# Fitting a nanobody to the charged helices of a MarR regulator

How do you grip a surface where charged side chains sit among leucines and alanines? Covering the nonpolar patches can also strip water from the neighbouring charges, which costs energy unless they find new partners. That is the problem posed by this helical site on a DNA-binding MarR family transcriptional regulator from Actinomycetes.

Target sequence: MQDDPAAGPAAELSVLLGPLRRKVLRRSRELAGLPDLPEAQVELLRLLAERGPLTPSQLAATLRLARSTISNLLRTTGAAGLTERAPGGGDLRVVSVSATAAALTLLARYDRASATTVASAAARLSAEERASLPALVAVVGRLLEVLDAEDGSRGEDDRAPGPMSDLGRRTR

Starting nanobody: QLQLVESGGGLVQAGGSMRLSCAASGSIYGKAMGWHRQAPGKQRELVAAIFAAVTRYDDSVKGRFTISRDNTKNTVYLQMNSLKVEDTAVYYCARSKYLNSPPEYWGQGTQVTVSS

A model of the two together, with the target as the first chain:
Amino acid sequence: MQDDPAAGPAAELSVLLGPLRRKVLRRSRELAGLPDLPEAQVELLRLLAERGPLTPSQLAATLRLARSTISNLLRTTGAAGLTERAPGGGDLRVVSVSATAAALTLLARYDRASATTVASAAARLSAEERASLPALVAVVGRLLEVLDAEDGSRGEDDRAPGPMSDLGRRTR
Amino acid sequence: QLQLVESGGGLVQAGGSMRLSCAASGSIYGKAMGWHRQAPGKQRELVAAIFAAVTRYDDSVKGRFTISRDNTKNTVYLQMNSLKVEDTAVYYCARSKYLNSPPEYWGQGTQVTVSS
Repeated sequence: MQDDPAAGPAAELSVLLGPLRRKVLRRSRELAGLPDLPEAQVELLRLLAERGPLTPSQLAATLRLARSTISNLLRTTGAAGLTERAPGGGDLRVVSVSATAAALTLLARYDRASATTVASAAARLSAEERASLPALVAVVGRLLEVLDAEDGSRGEDDRAPGPMSDLGRRTR
Repeated sequence: QLQLVESGGGLVQAGGSMRLSCAASGSIYGKAMGWHRQAPGKQRELVAAIFAAVTRYDDSVKGRFTISRDNTKNTVYLQMNSLKVEDTAVYYCARSKYLNSPPEYWGQGTQVTVSS
């Protein structure tokens, strides 16, 4: 009998992450007068800003979306001036996509609004609660590093060798 | 492999200003970027960091130094005003995954010398 993974402060934190993110995003859009872009479009733009240029196949694989969904997202964001074609590393037959300067500006507005939203909420906390924020930030940063390392060290993918392989469950 | 190249260092008189630049060979979006410095005989220390719209400064430079970034140019800047002799150091650009993460990439450094 192992300990209940659904108990304790780590489990409590996990159920708060979704609501917190959604409330911050909604308030940030209101404060900055930002368009209510579909989440999939924002995720596409952030991925391209971080790792672009990328091909539609790379986008589909990374975002875990159907290729037709990626094609529609690219058409829509392209029409809005937020994505553009880029040469694929010297091979002109490869179509890569980049986030435009307009997209980077839009994302910066989202980021600034998000920081303002959280800072405004934090200003209404008690002094004791605000004093805990640096430790919270450090712990969340460490969790992110641990999750990153698990991805890099697992070697997990759908190519597991041999017949139907049941390698057991992994958290996350 | 990501490369970080600093420029803009040199000699300046106390009270003066200087702007450092750090050009990255790849995207800096979604990453923490920072300026560190190492004075003669001292350990390397964080001076300023930026992650998205959030900035952090060492107390010794608050109000005098400003970190900024231009994601379209993959470049990070450090504007240094009201320079003091104590600011003399080699300044290094660094990239980390997150704001509190140890740096994964370092530039070669640029010398800043503040004369009295």

Every structure and binding effect here is computed rather than measured. Numbering runs sequentially along each chain, not by an antibody scheme.

The nanobody's three binding loops share the site. CDR1 meets target R46, A49 and E50, CDR2 meets target D111 and R112, and CDR3 meets target L144, E145 and D148. Each round makes replacements in the baseline, the best design so far, and is judged against it.

## Contacts across the three loops

Here's my read on V54R+S101A: probably a large loss in predicted affinity. Binder V54 only grazes target A115, while binder S101 hydrogen-bonds to target E145. Alanine cannot make that bond, and arginine adds bulk and charge. Either could matter, but the variant has no reliable pose to inspect. The baseline stays.

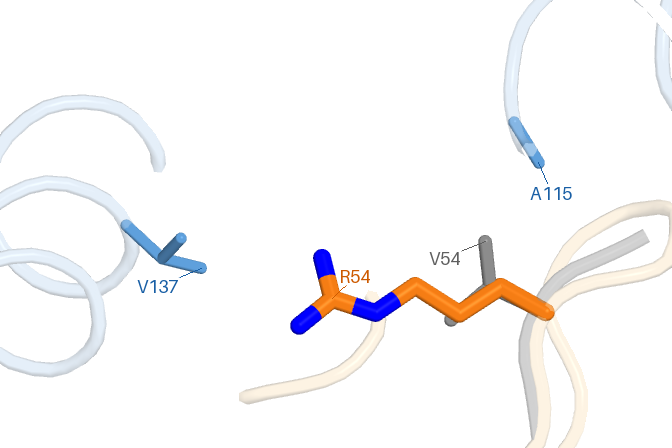
V54R laid onto the earlier pose near target A115 and V137, with the old side chain gray, the new one orange and target residues blue. The close-ups each come from a single predicted structure, whose polar contacts are dashed; some don't hold up in repeat predictions, and the text doesn't count them.

With S27A, predicted binding would probably be about the same. The binder's serine hydrogen-bonds to the backbone of target A49 and E50, which alanine merely brushes. Those bonds seem to add little, perhaps because water serves as well. The replacement is not kept.

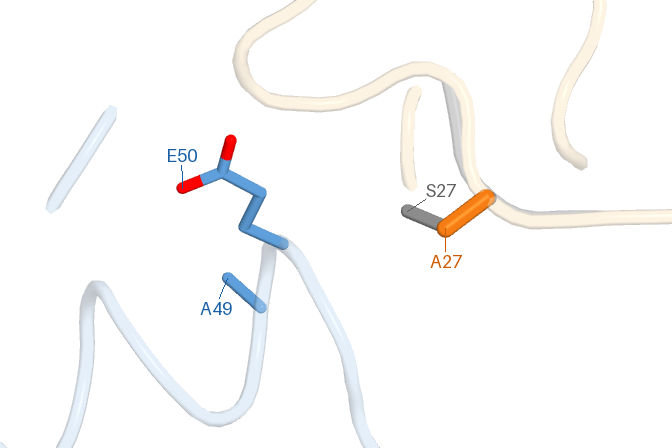
S27A beside target A49 and E50, with the old binder laid onto the new pose.

## CDR3 and the acidic helix

The binder receives Y98L+P102R, and the computed outcome is a decline. Binder Y98 lies against target L144, E145 and D148 and hydrogen-bonds to D148; leucine only skims target V137 and G141. The arginine finds no lasting partner where proline grazed target E145. As the pose shifts, binder K97 meets target E145, but binder S101 loses its bond and CDR2 loses its packing against target D111. The pair is dropped.

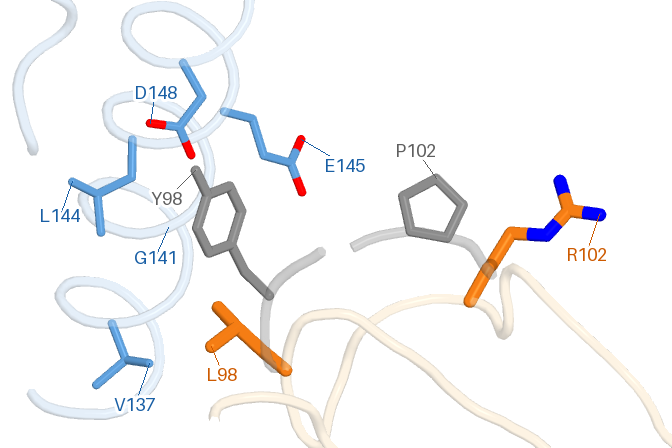
Y98L+P102R near target V137, G141, L144, E145 and D148.

My read on A52Y+Y98F+N100G+P102T: probably no real difference in predicted affinity, so the baseline holds. Binder F98 keeps the ring's packing without the hydrogen bond, hinting that the ring matters more than the hydroxyl. In a shifted pose, binder Y52 bonds to target E50, which loses its salt bridge to binder K31. Binder positions 100 and 102 remain marginal. Gains and losses may be cancelling.

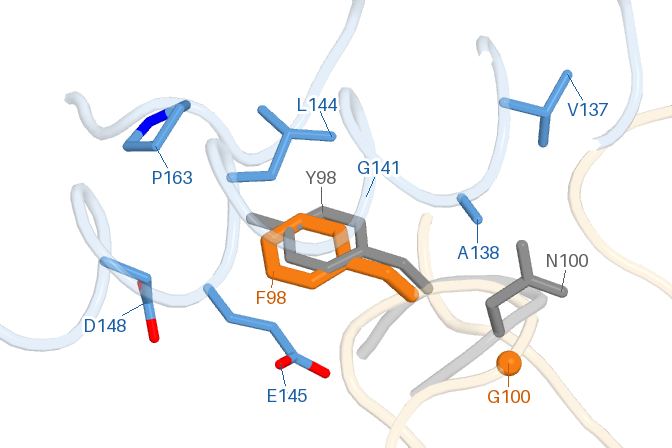
Y98F+N100G near target V137, A138, L144, E145 and D148.

If K97R+Y98G were made, modelled binding would probably be compromised. Binder K97 has only a glancing contact with target D148, whereas glycine at binder position 98 removes a well-packed ring and loosens the backbone. I suspect the glycine, though no dependable pose emerges to check against. Neither is kept.

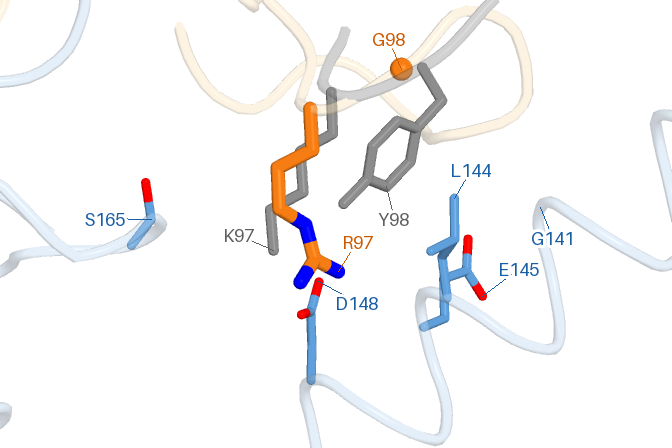
K97R+Y98G with target G141, L144, E145 and D148.

## CDR2 and its neighbouring loops

The change is A52S+A53V, and the predicted outcome is an improvement. Binder A52 simply rests against target D111, while serine donates a hydrogen bond to it. Binder V53 keeps alanine's contacts with target D111 and R112 and offers more nonpolar surface. Either or both may help, and the pair enters the baseline.

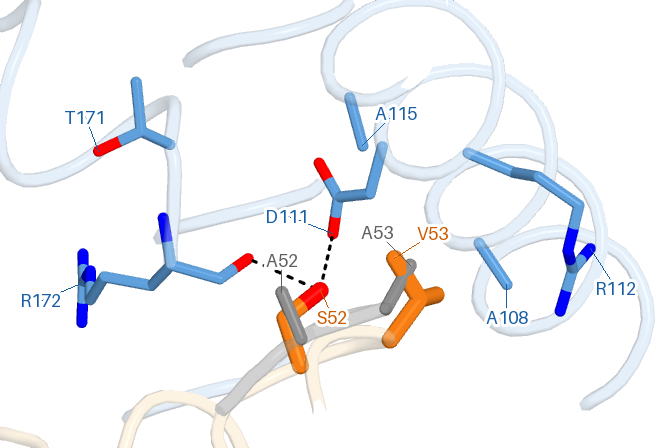
A52S+A53V near target A108, D111, R112 and A115.

Here's my read on S27K: probably a gain in predicted affinity. The pose adjusts, and the binder trades serine's backbone bond to target A49 for lysine packing against target E50 and G52. Since alanine made no difference here, the benefit plausibly comes from lysine's reach, or its charge near a glutamate, although no salt bridge appears. S27K carries forward.

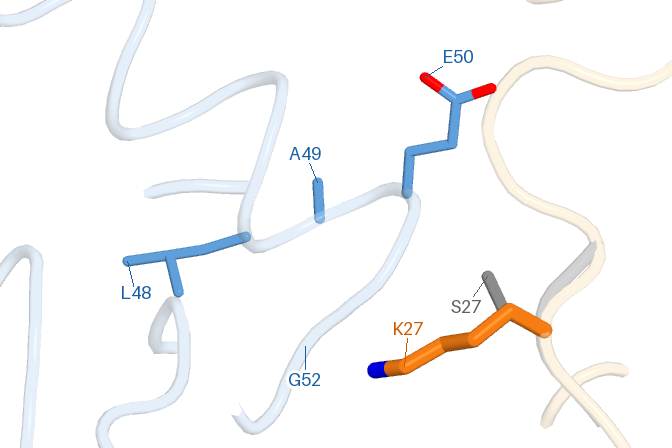
S27K beside target L48, A49, E50 and G52.

With T55P+L99F+N100D+P102D, computed binding would probably be improved. Binder positions 55 and 99 make no sustained contact before or after, position 100 still rests on target A138, and position 102 still grazes target E145. The pose moves and binder S52 gains packing against target D111, but the contacts do not really explain the gain. All four join the baseline.

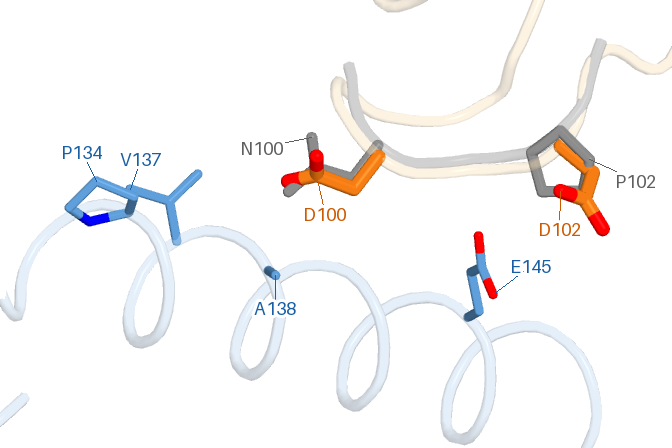
N100D+P102D near target P134, V137, A138 and E145.

## The aromatic positions in CDR1 and CDR3

The binder receives Y29M, and predicted binding declines. The tyrosine hydrogen-bonds to target R46 and nestles against target R46, A49, E50 and L107. In the shifted pose, methionine holds only A49 and E50 of that patch. A flexible thioether apparently cannot stand in for a broad ring with a polar tip, so tyrosine stays.

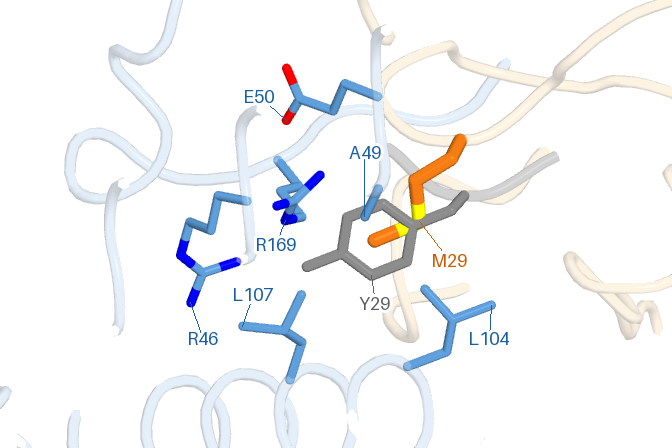
Y29M among target R46, A49, E50, L104 and L107.

My read on K27S+S52P+Y98W+D100S: probably a large drop in predicted affinity. Binder W98 retains packing and the bond to target D148. However, binder P52 cannot bond to target D111, binder S27 swaps packing on target G52 for its old backbone bond, and binder S100 leaves target A138. The pose shifts, and binder V53 loses target A108. Blame cannot be pinned on any one replacement, and all are dropped.

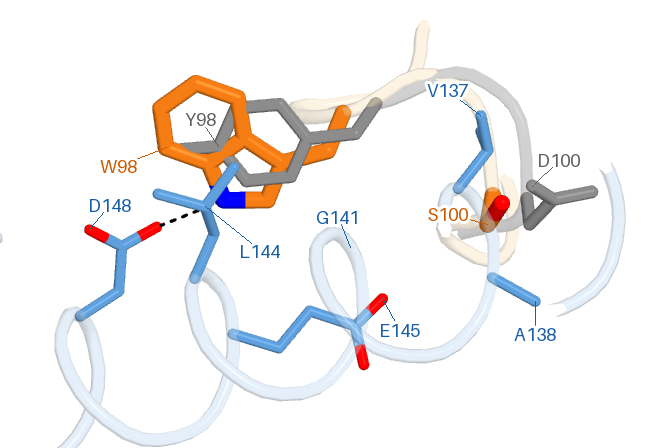
Y98W+D100S near target A138, G141, L144, E145 and D148.

If K27H+Y98R were made, modelled binding would probably be badly compromised. Binder H27 contacts target E50 and R51 and bonds to the backbone of target G52. Binder R98 forms a salt bridge with target D148 but gives up packing on target G141 and E145. The shifted pose brings binder Y105 onto target R159 while costing packing at binder S52, V53 and D100. The new contacts apparently cannot cover those losses, and the baseline stands.

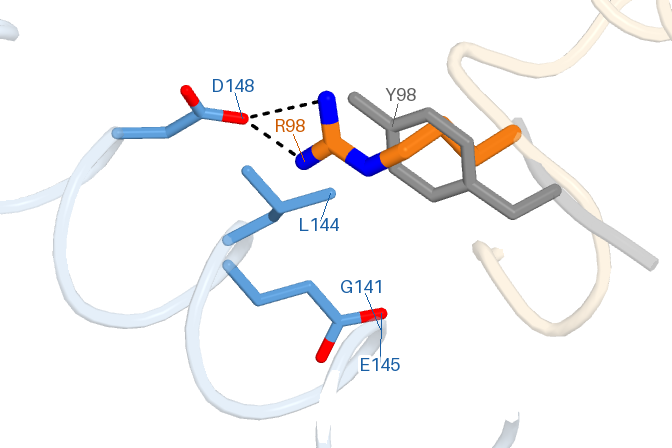
Y98R beside target G141, L144, E145 and D148.

## Around target D111

The change is K31Y+V53K, and the computed outcome is a steep decline. Tyrosine cannot reproduce binder K31's salt bridge to target E50. Binder V53 fits against target A108, D111 and R112, where a long, charged lysine may be hard to accommodate. With no trustworthy pose, both explanations remain guesses. The pair is discarded.

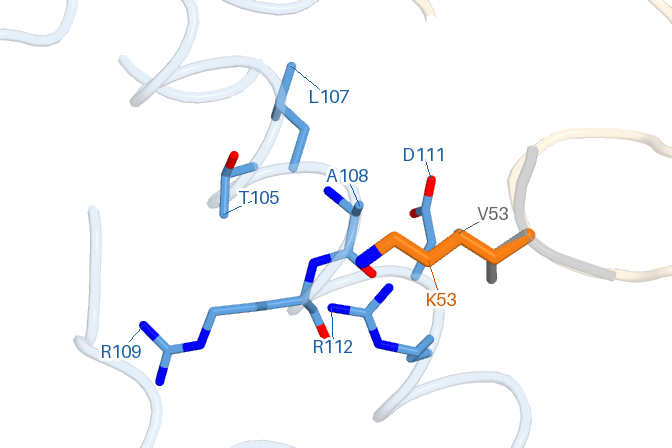
V53K laid onto the earlier pose near target A108, D111 and R112.

Here's my read on S52P alone: probably a loss in predicted affinity. Proline still touches target D111, but serine's hydrogen bond disappears and the pose moves. The missing donor, the constrained backbone or both could be responsible. Serine stays.

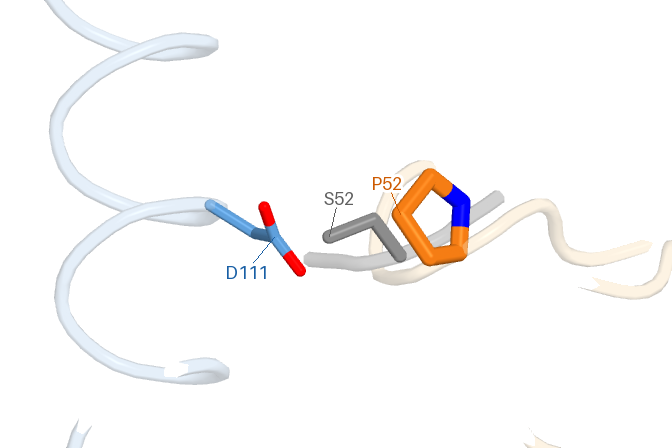
S52P beside target D111.

With S52N, predicted binding would probably be essentially untouched. Asparagine loses serine's bond and hardly reaches target D111, but the pose shifts so that binder Y29 bonds to that aspartate instead. This compensation may explain why asparagine is tolerated better than proline. The baseline keeps serine.

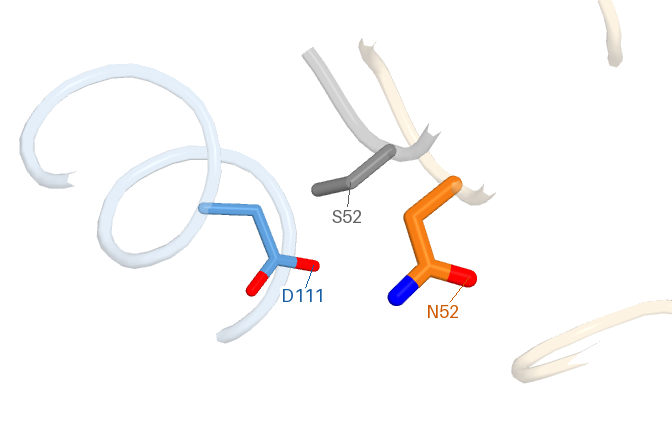
S52N beside target D111.

## The patches at target L144 and R46

The binder receives V54M+Y98N, and predicted binding falls sharply. Binder V54 only brushes target A115, whereas binder Y98 covers target G141, L144 and E145 and bonds to target D148. Asparagine is probably too short and polar for that job, but there is no reliable pose, and methionine may contribute. Neither is kept.

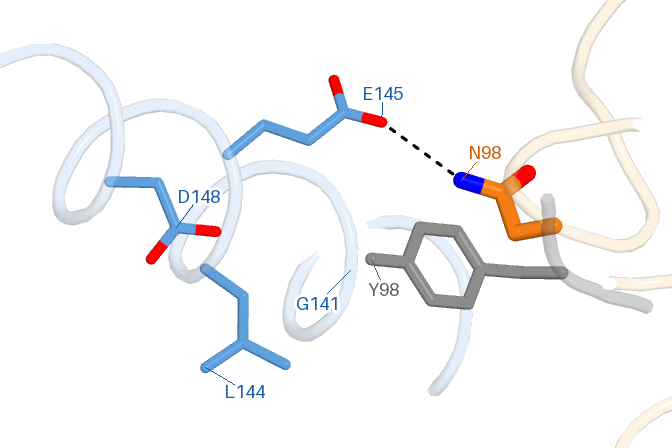
Y98N with target G141, L144, E145 and D148.

My read on Y98E: probably a large loss in predicted affinity. Glutamate keeps only the ring's packing against target G141, loses the bond to target D148 and brings a negative charge close to target E145. The pose shifts, and binder S52 loses packing on target D111. Lost coverage and repulsion likely act together, and tyrosine stays.

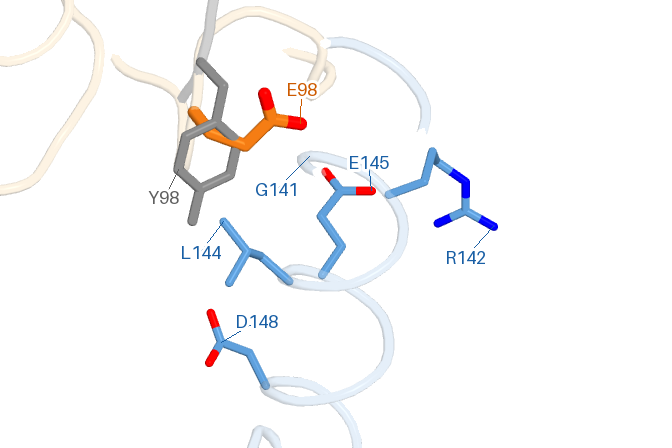
Y98E near target G141, R142, L144, E145 and D148.

If Y29R+D102K were made, computed binding would probably be severely compromised. Binder R29 lies against target A49 and L104, abandoning tyrosine's contacts with target R46, E50 and L107. Binder K102 grazes target E145, as aspartate did. In the altered pose, binder K27 trades packing on target G52 for a backbone bond, and binder S52 loses packing on target D111. The missing ring is a plausible cause, given Y29M, but is not isolated here. The baseline is unchanged.

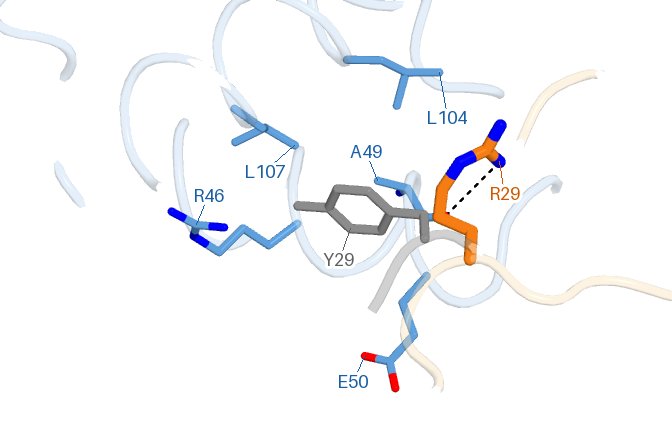
Y29R among target R46, A49, E50, L104 and L107.

## The whole interface

The best design carries S27K+A52S+A53V+T55P+L99F+N100D+P102D. It is predicted to bind far better than the start, with a confidently modelled interface.

Final sequence: QLQLVESGGGLVQAGGSMRLSCAASGKIYGKAMGWHRQAPGKQRELVAAIFSVVPRYDDSVKGRFTISRDNTKNTVYLQMNSLKVEDTAVYYCARSKYFDSDPEYWGQGTQVTVSS

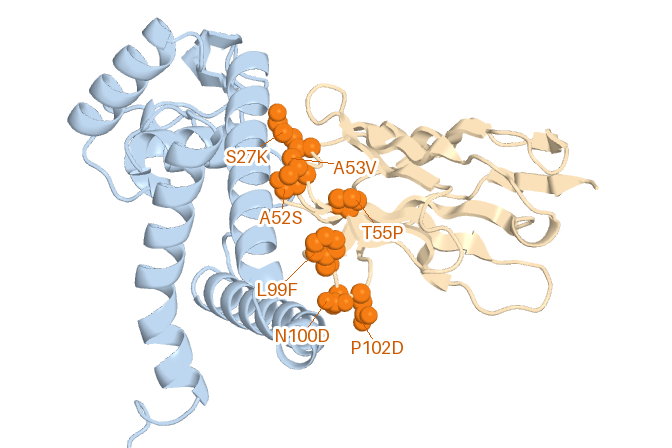
The final complex, with the target pale blue, the binder pale orange and side chains that differ from the start as orange spheres.

The predictions favor a binder anchored by two aromatic rings. Binder Y29 spans target R46, A49, E50 and L107, while binder Y98 covers target G141, L144 and E145 and bonds to target D148. Phenylalanine appears tolerable at binder position 98, though it is seen only in combination.

In CDR2, they favor a small hydrogen-bond donor at position 52, facing target D111, with a compact nonpolar residue at 53. In CDR1, they favor lysine at 27, reaching target G52. The best design also keeps binder K31 paired with target E50, binder D100 against target A138 and binder S101 bonded to target E145, though their individual worth is untested.

The predictions argue against proline at binder position 52, against negative charge at 98, and above all against trading either ring for a small, flexible or charged side chain, even one that offers a salt bridge.